# Changing a nanobody against the molybdopterin synthase sulfur carrier subunit

Our target was the molybdopterin synthase sulfur carrier subunit from Planctomycetota.

Target sequence: MEVQVRLFAGFREGRFNRRAVEVPDGSCLGDLFEQLDLPKGRATIRMVNGRHAELDCPLAADDVVAIFPAIAGG

Starting nanobody, numbered sequentially along the chain: QVQLVESGGGLVQAGGSLRLSCAASGSGFSIDLMGWYRQAPGKQRDFLAVIDLDGDRYYADSVKGRFTISRDNAKNTAYLQMNSLKVEDTAVYYCAALVLRPRLKVYWGQGTQVTVSS

Backbone model:
């Protein structure tokens, strides 16, 4: 299945700004992070379809995933 | 050091509109992301929108279609156009700016109150 991935700020460096990314059916957000070699720490904001999501969030085809640095510390 | 000053908050009736501004000042930096957040009493600070240097935007689902973020890079200023306001939009609205170089750092404004009356 394909998901639409949008990276912001330093996450773009060595990667991309926007890309349709192929993931196995049944993948979760954490699997996408591993596939893209993205850091999983709390300094990262993860959004799926405009809502905050945890790494165990299941993905569906055409989901929009946005990833940017945590602006509210902590 | 970057300093952020929000303006444009106030009291507005439900269904109304407000435009918030966030002016960044300082020297020796380039702001990569600018964003808007809000915090209602007793709640956590919620993400609303971000915009990068190239004008690429992302919105929280709760405000998509009603709020529009924009920026003027020459003025180091971000804007939040808020339309179709609801009582539930009542909060302190914060601007944030992210500087990547020489080191990643986030700056916050002091906040501006938005109150939506029914």
């Amino acid at each position: 299945m394909e998901v639409q991935v949008r990276l912001f700020a330093g996450f773009r460096e060595g990667r991309f700004n926007r890309r349709a990314v192929e993931v196995p059916d049944g993948s979760c957000l954490g699997d996408l992070f591993e596939q893209l070699d993205l850091p999983k720490g709390r300094a990262t904001i993860r959004m799926v379809n405009g809502r905050h999501a945890e790494l165990d969030c299941p993905l569906a085809a055409d989901d929009v995933v946005a990833i940017f640095p945590a602006i509210a510390g902590g | 050091q970057v300093q952020l000053v929000e303006s444009g908050g106030g009291l507005v009736q439900a269904g109304g509109s407000l435009r918030l501004s966030c002016a960044a000042s300082g020297s020796g930096f380039s702001i990569d992301l600018m964003g808007w957040y809000r915090q209602a009493p007793g709640k956590q600070r919620d993400f609303l929108a971000v915009i990068d240097l190239d004008g690429d935007r992302y919105y929280a689902d709760s405000v998509k279609g009603r709020f529009t973020i924009s920026r003027d890079n020459a003025k180091n200023t971000a804007y939040l156009q808020m339309n179709s306001l609801k009582v539930e939009d009542t909060a302190v609205y914060y601007c944030a700016a992210l500087v990547l170089r020489p080191r990643l750092k986030v700056y916050w404004g002091q906040g501006t109150q938005v109150t939506v009356s029914s």

Every structure and outcome here was computed rather than measured.

## D32->G

Introducing D32->G into the binder left its predicted affinity about the same. Neither residue at this CDR1 position held a steady contact with the target. Some CDR3 contacts disappeared, including the salt bridge from R101 to target E13, at no evident cost. The starting design remained the incumbent.

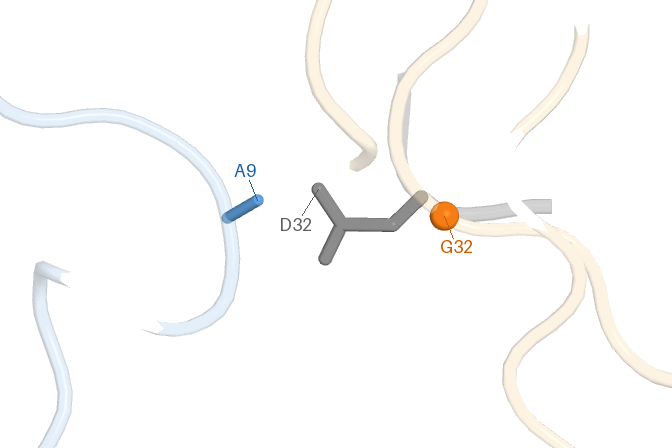
Here is D32->G beside target A9, with the old side chain gray, the new orange and the target blue. Only one of the repeated predictions is pictured each time, with dashes for its possible hydrogen bonds; the discussion ignores those that don't recur across predictions.

## D52->N and Y58->A

With D52->N and Y58->A set against the incumbent, the predicted advantage went to the incumbent. In CDR2, D52 had formed a salt bridge with target R12, while Y58 lay against target F8, M47, G50 and A66 and hydrogen-bonded to G50's backbone. The variant could not be placed reliably, and losing either the charge or the ring might have been responsible.

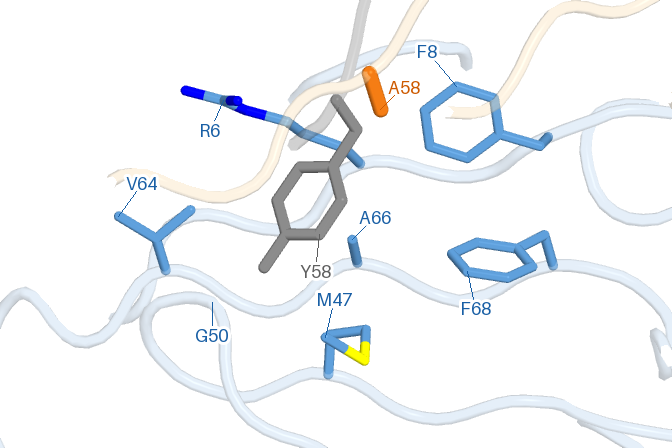
Y58->A appears among target R6, F8, M47, G50, V64, A66 and F68.

## D56->P

The D56->P variant was predicted to engage the target less strongly than the incumbent did. This CDR2 aspartate had paired with target R6, R12 and R18 and rested against F8. With proline, no dependable binding arrangement emerged, perhaps because it removed the charge and constrained the loop.

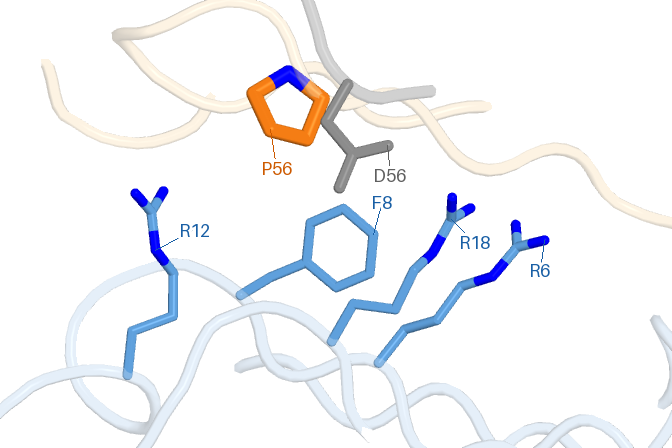
D56->P is shown with target R6, F8, R12 and R18.

## V50->I

The effect of V50->I on modelled binding was positive. In CDR2, valine had reached only target F68, whereas isoleucine reached F8 too. Its extra carbon probably filled space beside these hydrophobic rings. This variant became the incumbent.

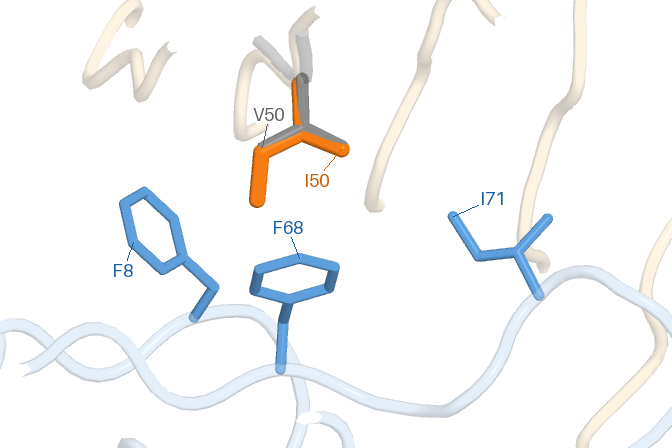
We see V50->I with target F8, F68 and I71.

## Y59->D and L100->H

Together, Y59->D and L100->H seemed to diminish predicted affinity, and both were dropped. Position 59 in CDR2 only grazed target G50 either way. In CDR3, L100 had covered target A9 and G10, while histidine merely brushed A9. Binder D52 also lost contacts with target F8, A9 and R12. Poorer packing was a plausible cause, but neither change was tested alone.

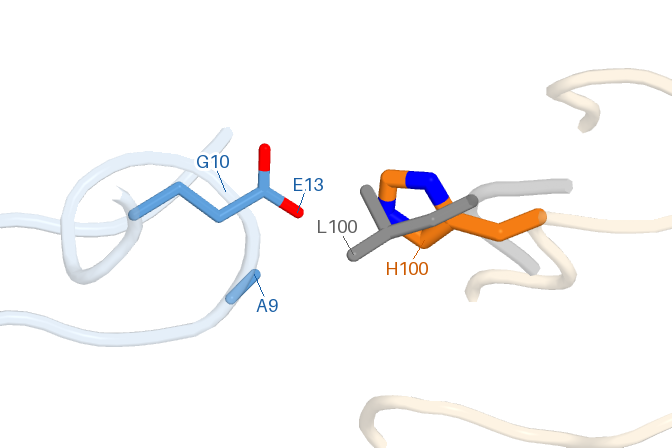
L100->H appears with target A9, G10 and E13.

## R57->N and V106->G

A quick look at R57->N with V106->G: the pair seemed to help computed binding, and was carried forward. Position 57 in CDR2 kept its backbone hydrogen bond to target R6. In CDR3, glycine gave up valine's packing against target I71. Binder D32 gained contact with target A9, while binder Y37 and D52 lost contacts.

The contacts hardly explained the gain. Removing a positive charge near target R6 may have eased repulsion, though the glycine could also have contributed.

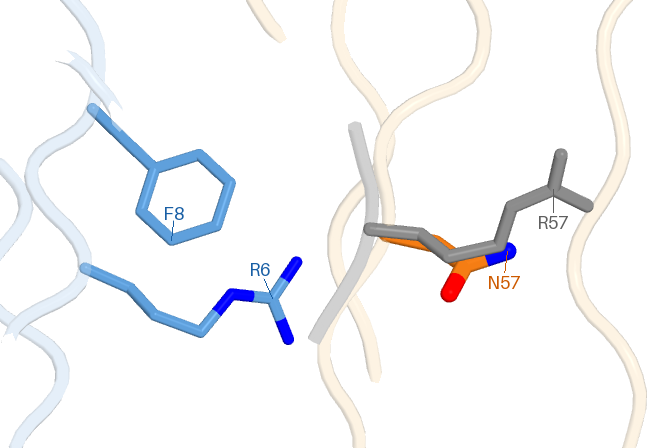
Here is R57->N beside target R6 and F8.

## S30->I

Introducing S30->I left predicted affinity essentially unchanged, so the incumbent stayed. Neither side chain at this CDR1 position made lasting contact, so the added hydrophobic surface presumably had nothing to meet.

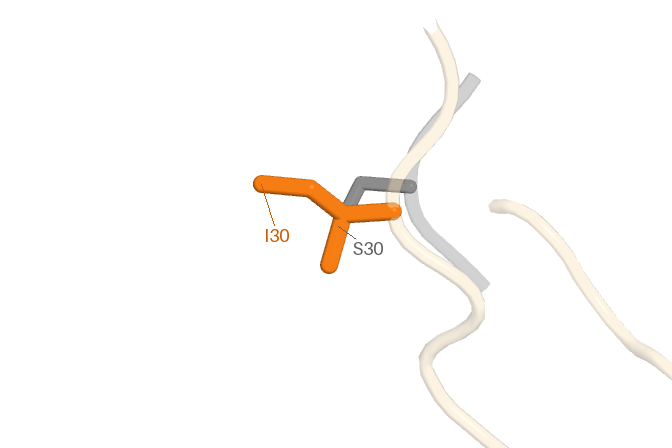
S30->I is shown with no target residue near enough to draw.

## L104->D

L104->D against the incumbent was roughly a tie in modelled binding, and the change was not kept. This CDR3 position lost its packing against target P69, and binder A96 lost touch with target I71. Apparently those contacts mattered little here.

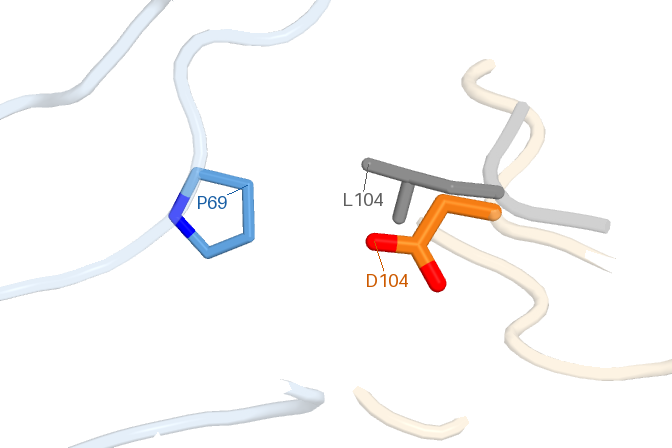
L104->D appears beside target P69.

## I50->Y and D52->W

The variant with I50->Y and D52->W was predicted to engage the target far less strongly than the incumbent did. The original residues had supplied packing against target F8 and F68 and a salt bridge to R12. No trustworthy pose emerged, so crowding by the large rings, compounded by the lost charge, was only a possible explanation.

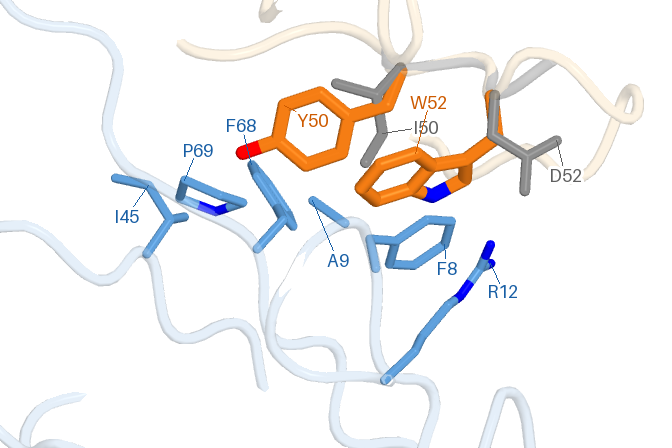
I50->Y and D52->W are laid onto the earlier pose, with target F8, A9, R12, I45, F68 and P69.

## N57->F and R101->H

The effect of N57->F with R101->H on predicted binding was negative. The backbone bond from position 57 to target R6 survived, but binder D56 lost its salt bridge to that arginine. In CDR3, histidine scarcely reached target E13, formerly R101's salt-bridge partner. Weaker charge pairing may have mattered at either site. Neither change was kept.

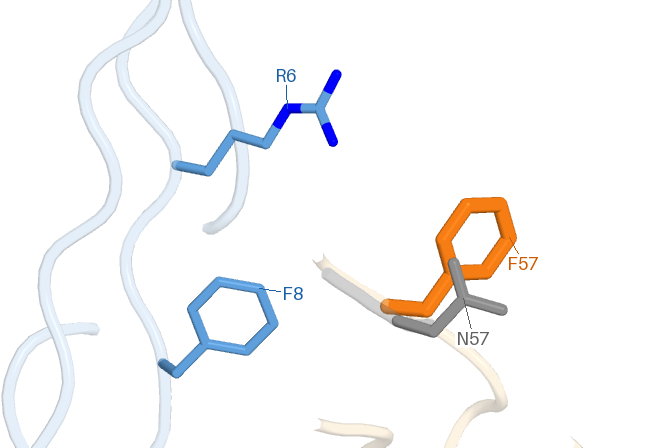
We see N57->F with target R6 and F8.

## N57->D and L98->Y

N57->D with L98->Y seemed to enhance computed affinity, giving a new incumbent. In CDR3, leucine had simply rested against target P69. Tyrosine kept that contact, hydrogen-bonded to P69's backbone and reached I71. Binder D57 retained the backbone bond to target R6, and its negative charge may have suited that neighbour. Either change could have outweighed the packing lost between binder D32 and target A9, and between binder Y58 and target G50.

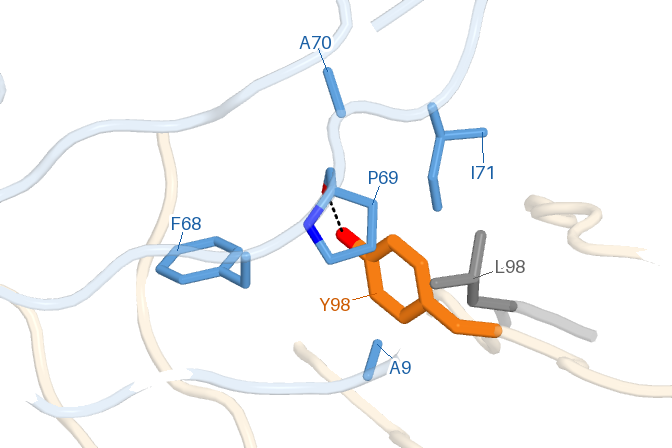
L98->Y appears with target A9, F68, P69, A70 and I71.

## I50->V

Briefly, I50->V seemed to hurt predicted binding, and isoleucine stayed. Returning to valine preserved contact with target F68 but gave up F8, and binder L33 lost target A9. A new contact between binder W108 and target G73 evidently did not compensate. This reversal supported the idea that reaching both rings mattered.

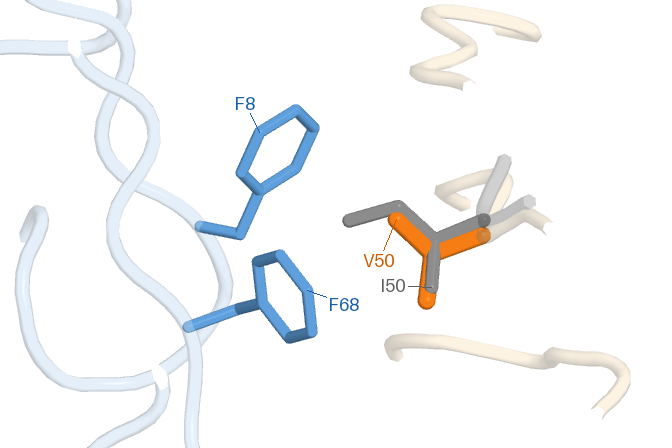
Here is I50->V beside target F8 and F68.

## D52->N and A97->L

Introducing D52->N and A97->L decreased predicted affinity, so the incumbent stood. Asparagine packed against target F8 and R12 and hydrogen-bonded to A9's backbone, but the salt bridge to R12 was gone, as was binder R101's to target E13. Position 97 in CDR3 only skimmed target I71 either way. Charge may have been worth more than the new contacts, although D52->N was never tested alone.

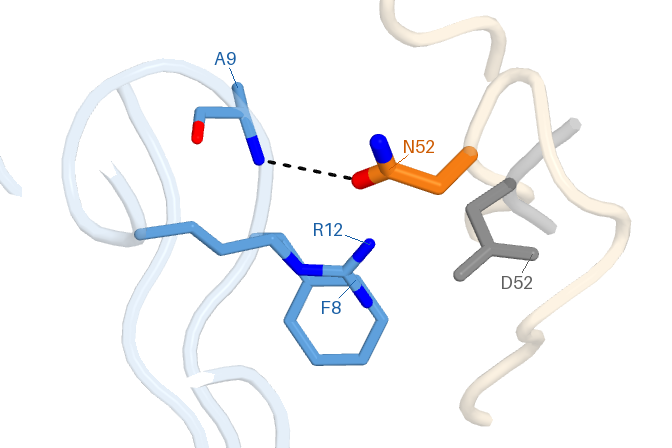
D52->N is shown with target F8, A9 and R12.

## L33->F

Between L33->F and the incumbent, modelled binding favored the incumbent. In CDR1, phenylalanine kept leucine's contacts with target F8 and A9 and added R12, while binder W108 gained target G73. These additional contacts offered no explanation for the decline.

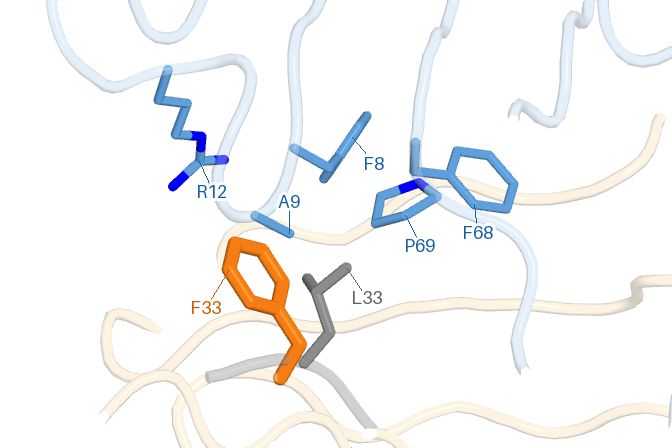
L33->F appears among target F8, A9, R12, F68 and P69.

## Y59->F

The Y59->F variant was expected to engage the target about as strongly as the incumbent did, and was not kept. Both rings made only glancing contact with target G50, suggesting that the hydroxyl contributed little.

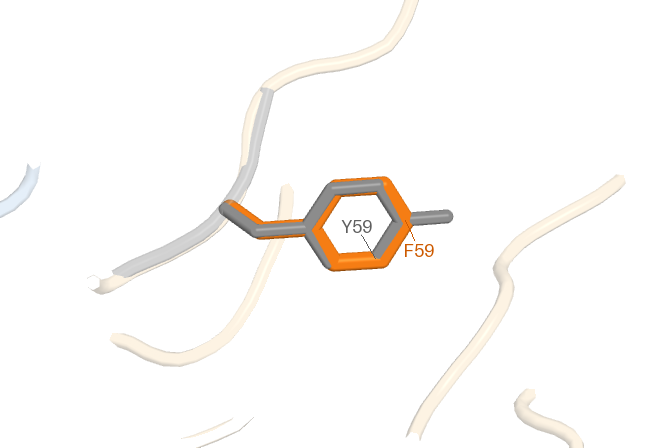
Y59->F is shown without target residues, none being close enough.

## I50->S

The effect of I50->S on predicted binding was strongly negative. Serine still touched target F68 but missed F8. Binder L33 again lost target A9, although binder Y37 gained target I45. A small polar side chain probably suited this aromatic patch even less than valine had, and isoleucine was retained.

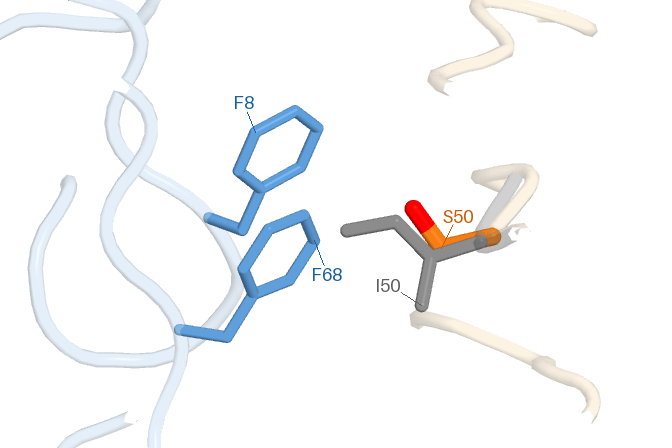
We see I50->S with target F8 and F68.

## V50->I, R57->D, L98->Y and V106->G together

The best design carried these four changes, with position 57 passing through asparagine, and its predicted binding was far better than the starting design's.

Final sequence: QVQLVESGGGLVQAGGSLRLSCAASGSGFSIDLMGWYRQAPGKQRDFLAIIDLDGDDYYADSVKGRFTISRDNAKNTAYLQMNSLKVEDTAVYYCAAYVLRPRLKGYWGQGTQVTVSS

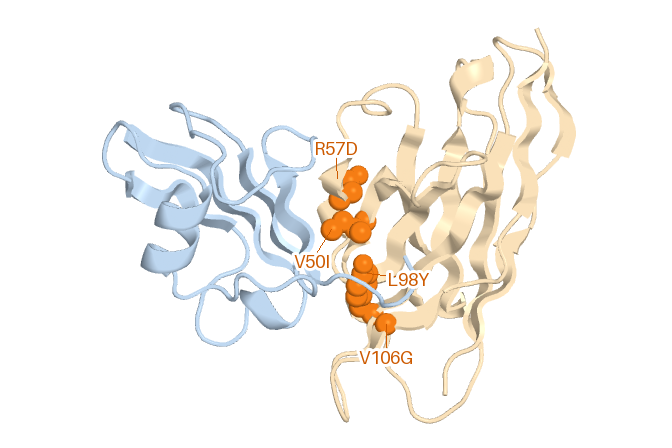
The whole final complex shows the target pale blue, the binder pale orange and the changed side chains as orange spheres.

So what did this target want? The predictions favored hydrophobic packing around target F8 and F68, most clearly from isoleucine at binder position 50, alongside L33, F47 and Y58. They favored designs with acidic D52 and D56 facing target R12, R6 and R18, while binder D61 paired with target R51 and binder R101 with target E13. Aspartate at binder position 57 and tyrosine at 98 were favored jointly, with Y98 and W108 covering the target's tail from P69 to G74.

The predictions argued against smaller residues at binder position 50, proline at 56 and phenylalanine at 33. Less directly, paired changes warned against bulky rings at 50 and 52, and against giving up D52, Y58, L100 or R101. The changes tried at 30, 32 and 104 made little difference.